Designing a minibinder against TrmO

The target is the tRNA (N6-threonylcarbamoyladenosine(37)-N6)-methyltransferase TrmO.

Target sequence: MPRDTFSYESIGVIRTPFESPDGMPIQPVGADATEGTVEVDSSYADGLADLDGFSHCILLYHFHASGDDAPLSVEPFLDDEQRGVFSTRAPQRPNPIGLSVVSVESVEGRELTVGGIDVVDGTPLLDVKPFVPEFDVPSETETGWMDASASTIRSEQADERFL

Starting binder sequence: GKLSKDDMKYYAGGALMNVYAVRNQTDDEKIFEEMKKLYEKFLDEVYEKGDFEKAAEAWKEMLELMGKNGLEIPPNAIELYDEFNYLIKQ

Backbone model:
Amino acid sequence: MPRDTFSYESIGVIRTPFESPDGMPIQPVGADATEGTVEVDSSYADGLADLDGFSHCILLYHFHASGDDAPLSVEPFLDDEQRGVFSTRAPQRPNPIGLSVVSVESVEGRELTVGGIDVVDGTPLLDVKPFVPEFDVPSETETGWMDASASTIRSEQADERFL
Amino acid sequence: GKLSKDDMKYYAGGALMNVYAVRNQTDDEKIFEEMKKLYEKFLDEVYEKGDFEKAAEAWKEMLELMGKNGLEIPPNAIELYDEFNYLIKQ
Repeated sequence: MPRDTFSYESIGVIRTPFESPDGMPIQPVGADATEGTVEVDSSYADGLADLDGFSHCILLYHFHASGDDAPLSVEPFLDDEQRGVFSTRAPQRPNPIGLSVVSVESVEGRELTVGGIDVVDGTPLLDVKPFVPEFDVPSETETGWMDASASTIRSEQADERFL
Repeated sequence: GKLSKDDMKYYAGGALMNVYAVRNQTDDEKIFEEMKKLYEKFLDEVYEKGDFEKAAEAWKEMLELMGKNGLEIPPNAIELYDEFNYLIKQ
């Protein structure tokens, strides 16, 4: 049976300091180097109304280098085992949609300034949603295989909390 | 697996997050200089030598340097490393 196909177009672009320049070093601009700008196309800019009333929002975006070869199992850095791709956040997945929760710093016209940005410069934006803890954060959770791997990274053994 | 020029640019931007993460979280010049050297090694392995396995090793060391010094690792820096490491082993 044929699968349903849906077409989406980007509604904007995410600008960040994480460009791939030749050479180092680079001095960050401003005091908060994790600040980014979400530039929404002018045809969608009215959709940003009221977003500045939220402290955080969810960015949905397109990962650059996946989709052509989308394995259903991956081996994460946090773990030495193959994991089902849907139990990871790996960009190499059937539909390469990324998700980041960022702070809302300001909204000016078609520009949304955000903090805690973690995407490569020029990433195409698919959608923006407000972050609402009552909707988005269950009160009790288990994180599966990530519990053991997160403990390894944060380490309870030493102040350096590592490896 | 050989990466395209666009892939190299993208992952170099991804690895750069770790340099900014160190700068934003500590004034320790030794940690920052060590991170810069690892990033420069990553770039050299990708662009000059084409040795993507060693580039992945350098990127892994960037993540480890932050962890062992109690610095927060950006979640996407881990995810992009995982993708890079996967792609170069194809």

All structures and effects on binding described here are computed, not measured.

1. The first round is N24Y in binder helix 1, where the asparagine only grazes target A33 and T34. The predicted effect is a looser hold on the target, so the starting design remains the running best. The tyrosine cannot be placed with confidence. Its ring may be too bulky for the site, but there are no reliable contacts to check that against.

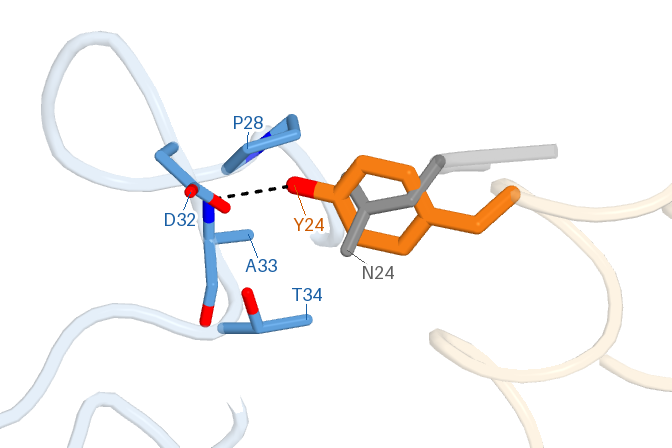
Binder N24Y near target P28, D32, A33 and T34, with the old side chain in gray, the new one in orange and target residues in blue. The close-ups each come from a single predicted structure, whose polar contacts are dashed; a bond that most other predictions lack is treated as absent in the text.

2. N24M replaces the same asparagine, with its faint contact to target A33 and T34. Relative to the running best, it seems to leave modelled complex formation unaffected and is not kept. Methionine packs against both residues, which suggests that a flexible chain fits where a rigid ring struggles, though the extra packing earns little.

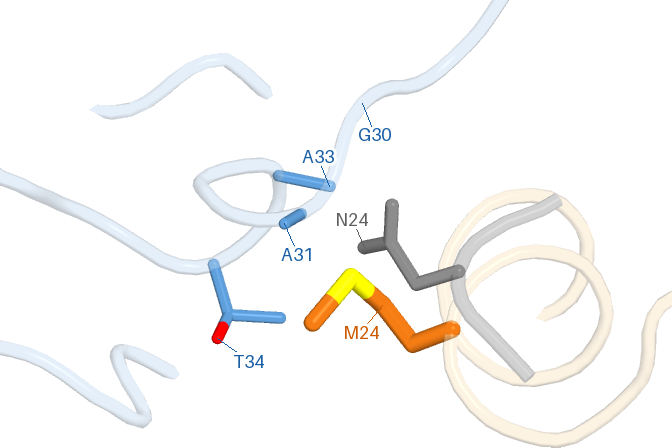
Binder N24M with target G30, A31, A33 and T34.

3. L43F changes a helix 2 leucine that brushes target G23 and M24. Taken on its own, it appears binding-neutral in the prediction, and leucine stays. The phenylalanine skims target S20 and P21, apparently trading one marginal contact for another.

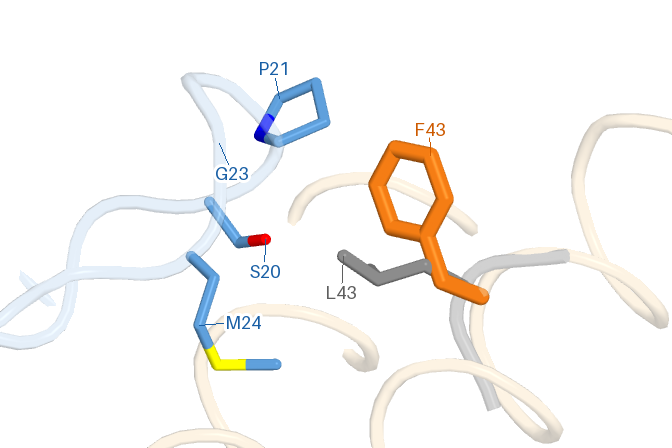
Binder L43F with target S20, P21, G23 and M24.

4. E83G removes a helix 4 glutamate side chain that rests on target P91. Engineered into the running best, it is predicted to tighten binding, and it is carried forward. Glycine only grazes target P91 and Q92. Elsewhere, binder Y11 gains a hydrogen bond to target Q92, binder R23 and L43 pack against target V29 and P21 respectively, and binder E79 loses its packing on target P91. Glycine usually costs helix stability, so the benefit may come from clearing space for the binder to settle.

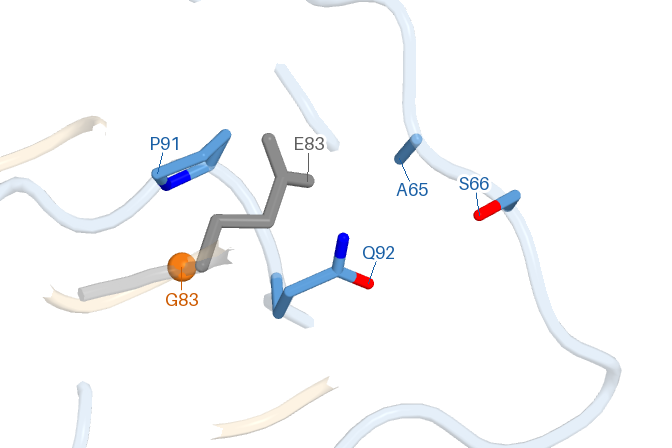
Binder E83G with target A65, S66, P91 and Q92.

5. E79D shortens a helix 4 glutamate that lies against target R89 and hydrogen bonds to the backbone of R89 and A90. Predicted affinity increases, making this the running best. Aspartate gives up those hydrogen bonds but keeps the packing and forms a salt bridge with R89, while the backbone of binder G83 gains a hydrogen bond to target Q92. The shorter acid probably places its charge better against the arginine.

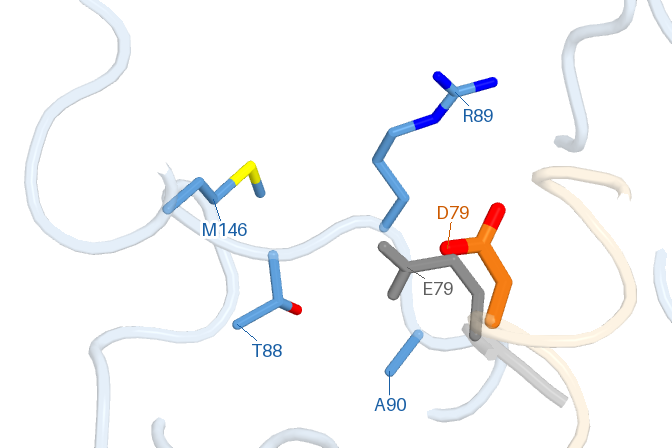
Binder E79D with target T88, R89, A90 and M146.

6. K68N replaces a helix 3 lysine in glancing contact with target I153 and E156. The modelled hold is neither tighter nor looser, so lysine is retained. Asparagine makes no lasting contact with the target, suggesting that the positive charge contributes little despite the nearby glutamate.

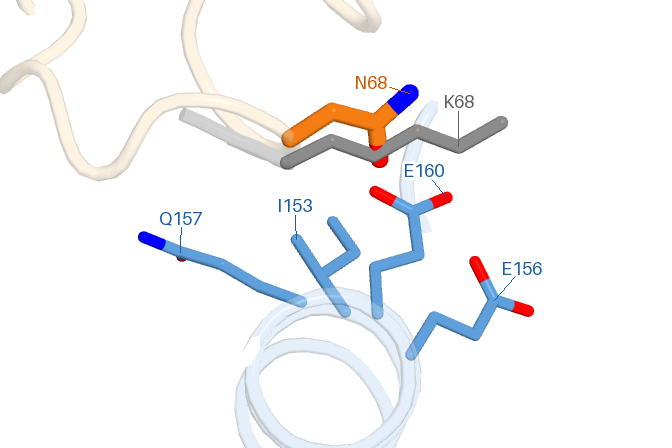
Binder K68N with target I153, E156, Q157 and E160.

7. N76K alters a helix 4 asparagine that hydrogen bonds to target Y61 and packs against target D118. It also bonds to the backbone of D118, and its own backbone bonds to that residue. Computed complex formation seems unaffected relative to the running best, which stays as it is. Lysine hydrogen bonds to target Y61, S100 and the L99 backbone, and both packs and forms a salt bridge with D118. Binder A12, Y39 and Y47 pick up contacts around target S20 and P21. However, binder D79 loses its salt bridge, and binder M17 and L80 lose their packing on target V120 and F63 respectively. The gains and losses plausibly cancel.

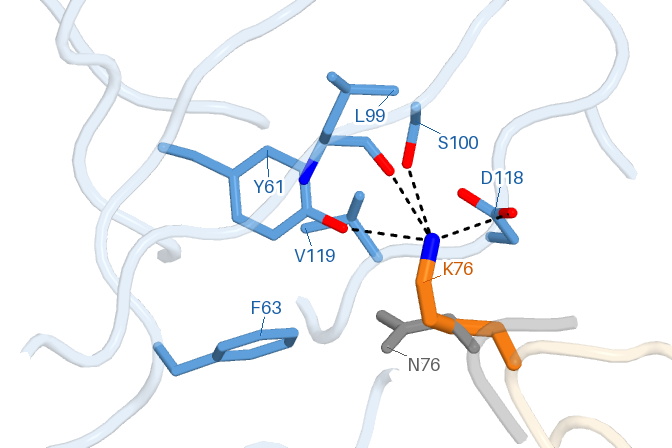
Binder N76K with target Y61, F63, L99, S100 and D118.

8. G67D puts an acid in place of a helix 3 glycine that just reaches target I153 and R154. By itself, the substitution is predicted to be neutral for binding and is left out. The aspartate finds no steady partner, not even R154, so its charge seems to go unused. Binder L43 also stops packing against target P21.

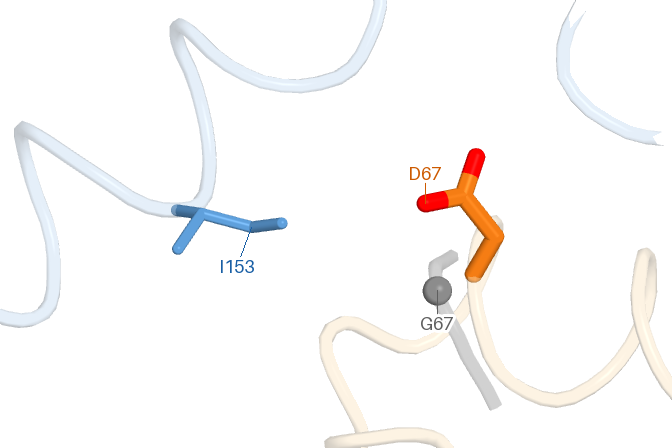
Binder G67D with target I153.

9. D7Q replaces a helix 1 aspartate that hydrogen bonds to target H64. Built into the running best, it tightens modelled binding and is kept. Glutamine loses that bond and only brushes target A65 and G67, so the contacts do not explain the gain. Removing a charge that is costly to desolvate is one possibility.

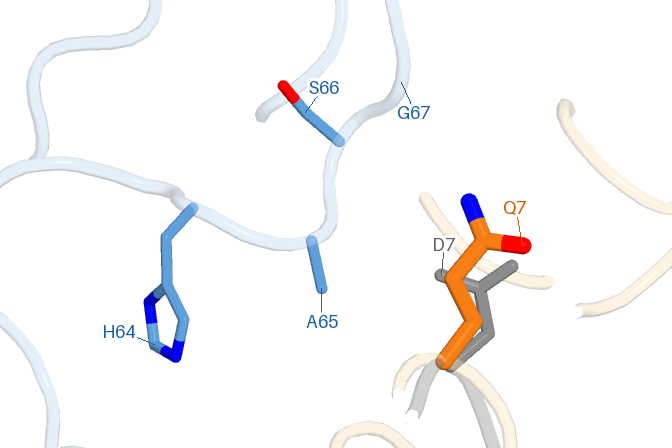
Binder D7Q with target H64, A65, S66 and G67.

10. V19I enlarges a helix 1 valine that lightly touches target I26. Predicted affinity is maintained at the level of the running best, and valine stays. Isoleucine packs against I26, but binder R23 loses its packing on target P28, which may offset the gain.

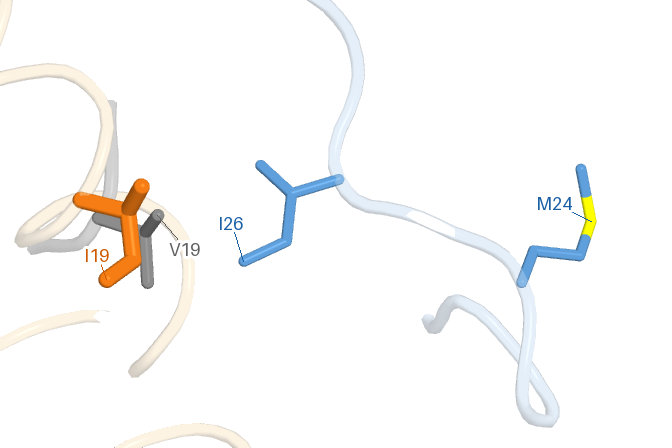
Binder V19I with target M24 and I26.

11. P75N swaps out a helix 4 proline at the fringe of target R89 and D118. The expected hold is neither tighter nor looser, and the substitution is dropped. Asparagine still grazes R89. Binder Y11 exchanges a hydrogen bond to the target A65 backbone for one to target Q92, and the backbone of binder N76 loses its bond to target D118. A small polar residue seems tolerable here.

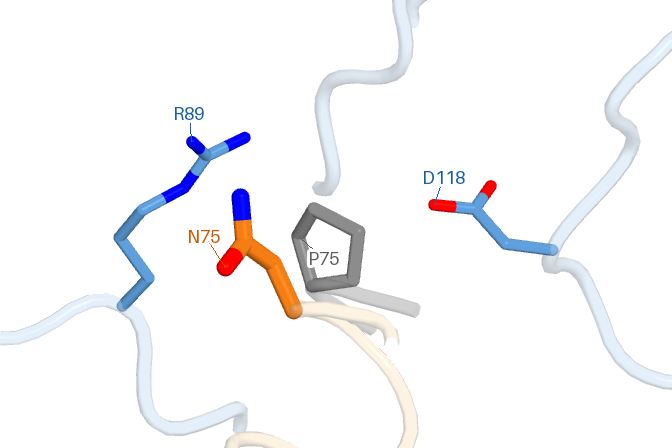
Binder P75N with target R89 and D118.

12. L71D changes a leucine in a binder loop that has no consistent contact with the target. Taken alone, it appears binding-neutral in the model and is not adopted. Aspartate makes no consistent contact either, which probably explains why so different a side chain matters so little.

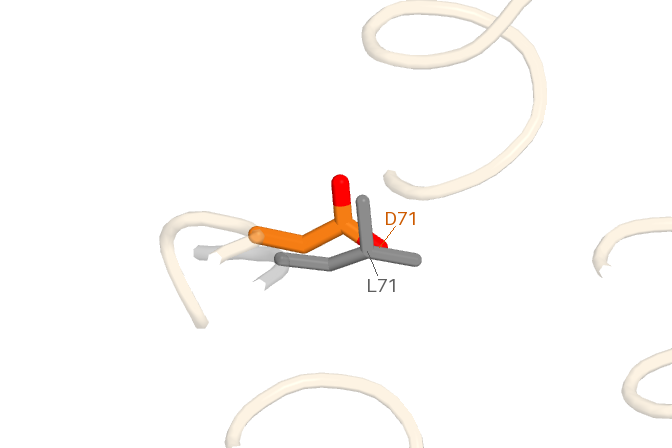
Binder L71D, with no target residue close enough to be drawn.

13. L16R replaces a helix 1 leucine that packs against target F18. Introduced into the running best, it is predicted to loosen binding, so leucine remains. Arginine hydrogen bonds to the backbone of target E19 and lies against target I26, but no longer packs on F18. These new contacts probably fail to repay the loss of a hydrophobic partner for that ring and the cost of bringing a charge into the site.

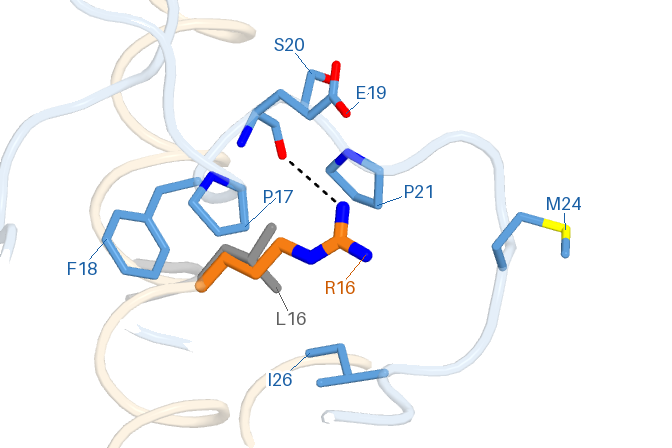
Binder L16R with target F18, E19, M24 and I26.

14. M66L changes a helix 3 methionine that scarcely reaches target Q157. Computed affinity increases, and this variant becomes the running best. Leucine has no steady target contact, and the gains appear on helix 1. Binder L16 packs against target G23, binder V19 packs against target P25, and binder Y20 hydrogen bonds to the target G23 backbone. The effect is likely indirect, perhaps through internal packing that changes how helix 1 meets this loop.

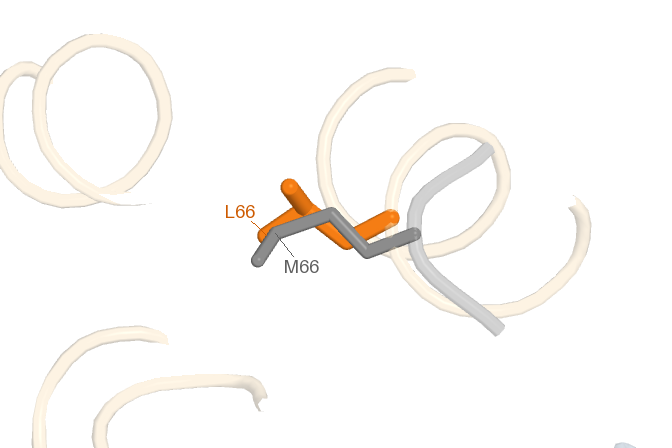
Binder M66L, with no target residue near enough to be shown.

15. K60R exchanges a helix 3 lysine that lies against target F77. Relative to the running best, predicted complex formation seems unchanged, and lysine is kept. Arginine packs on the same ring, so either long, positively charged side chain appears to serve.

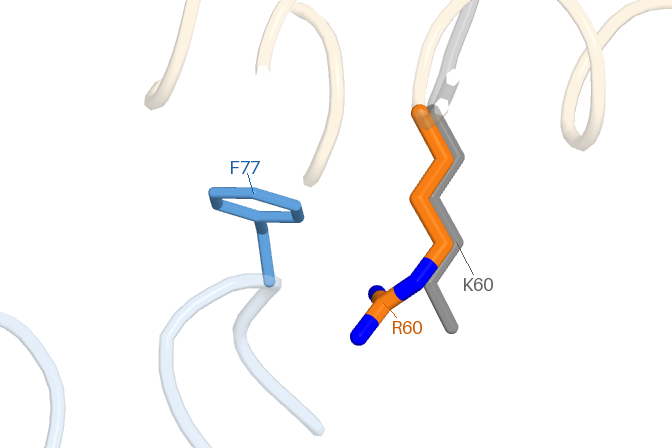
Binder K60R with target F77.

16. L87W replaces a helix 4 leucine that skims target A65, S66 and Q92. On its own it is computed to be binding-neutral and is not carried forward. Tryptophan packs against target G67 and D69. Binder Q7 and Y11 gain hydrogen bonds to the backbone of target S66, and binder Y10 packs on that serine. The contacts do not reveal why these additions bring no benefit.

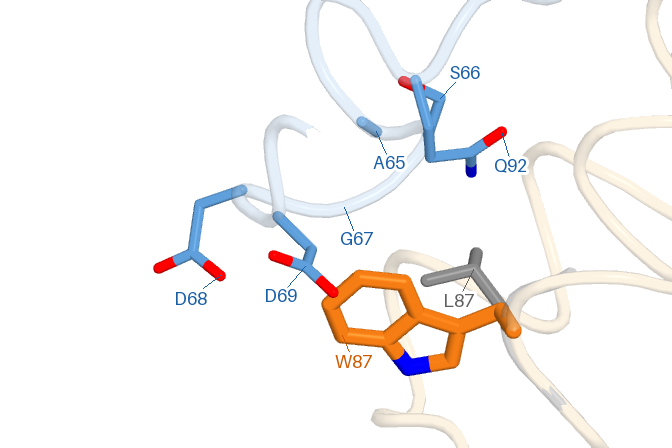
Binder L87W with target A65, S66, G67, D69 and Q92.

17. P75Y returns to the helix 4 proline that lightly contacts target R89 and D118. Placed in the running best, it loosens predicted binding and is discarded. Tyrosine only brushes target L78 and A150, while binder N76 loses its backbone hydrogen bond to target D118 and binder D79 loses its salt bridge with target R89. P75N loses the same hydrogen bond without penalty, so the likelier cause is a bulky ring disturbing the salt bridge with little in return.

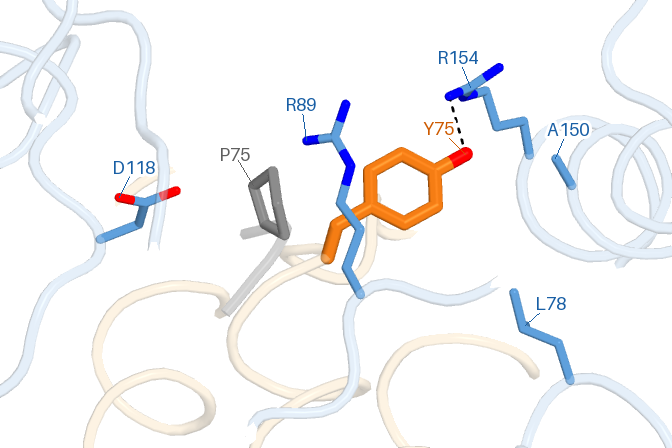
Binder P75Y with target L78, R89, D118 and A150.

18. N76L puts a nonpolar residue of similar size in place of the helix 4 asparagine that hydrogen bonds to target Y61 and D118. With the running best as reference, predicted affinity decreases, and asparagine stays. Leucine packs against target Y61, D118 and V119 and keeps the bond made by its own backbone, but its side chain cannot bond to Y61 or the D118 backbone. Since lysine is tolerated here, hydrogen bonding seems to matter more than size.

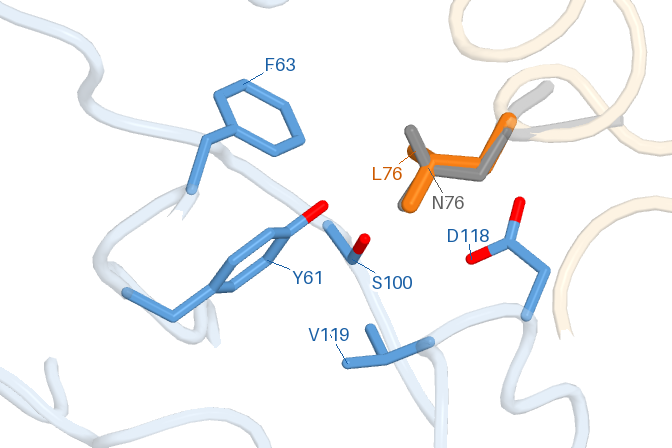
Binder N76L with target Y61, F63, S100, D118 and V119.

The best design overall carries D7Q, M66L, E79D and E83G. It is predicted to bind far better than the starting design, and its interface is modelled with confidence.

Final binder sequence: GKLSKDQMKYYAGGALMNVYAVRNQTDDEKIFEEMKKLYEKFLDEVYEKGDFEKAAEAWKEMLELLGKNGLEIPPNAIDLYDGFNYLIKQ

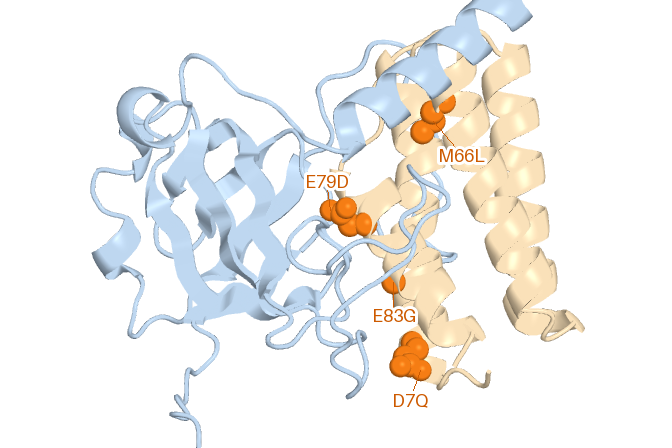
The whole final complex, with the target in pale blue, the binder in pale orange and the side chains that differ from the start as orange spheres.

For this target, the predictions favor hydrophobic and aromatic side chains along binder helix 1. Binder L16, V19 and Y20 cover the target loop at G23 to P25, with Y20 also reaching target P17 and F18. Binder M17 lies against target F18 and D118 to V120, and binder Y10 against target H64, A65 and V120. Binder N24 and Y39 add hydrogen bonds to target T34 and S20 respectively. A second packing site surrounds target F77 with binder L63, I78, Y81 and a long side chain, lysine or arginine, at position 60.

On helix 4, the predictions favor well-placed polar groups: a hydrogen-bonding side chain at 76 for target Y61 and D118, aspartate over glutamate at 79 for target R89, and glycine over glutamate at 83, where the backbone bonds to target Q92. Alongside these, binder L80 packs against target F63, binder D82 bonds to the target F77 backbone, and binder Y86 meets target D69, P71 and Q92. Glutamine at binder position 7 and leucine at 66 are also preferred, despite little or no direct contact.

The predictions disfavor arginine at binder position 16, leucine at 76, and tyrosine at 24 or 75. Extra packing from binder positions 19, 24 and 87 brings no predicted gain, so added contact alone is a poor reason to keep a substitution.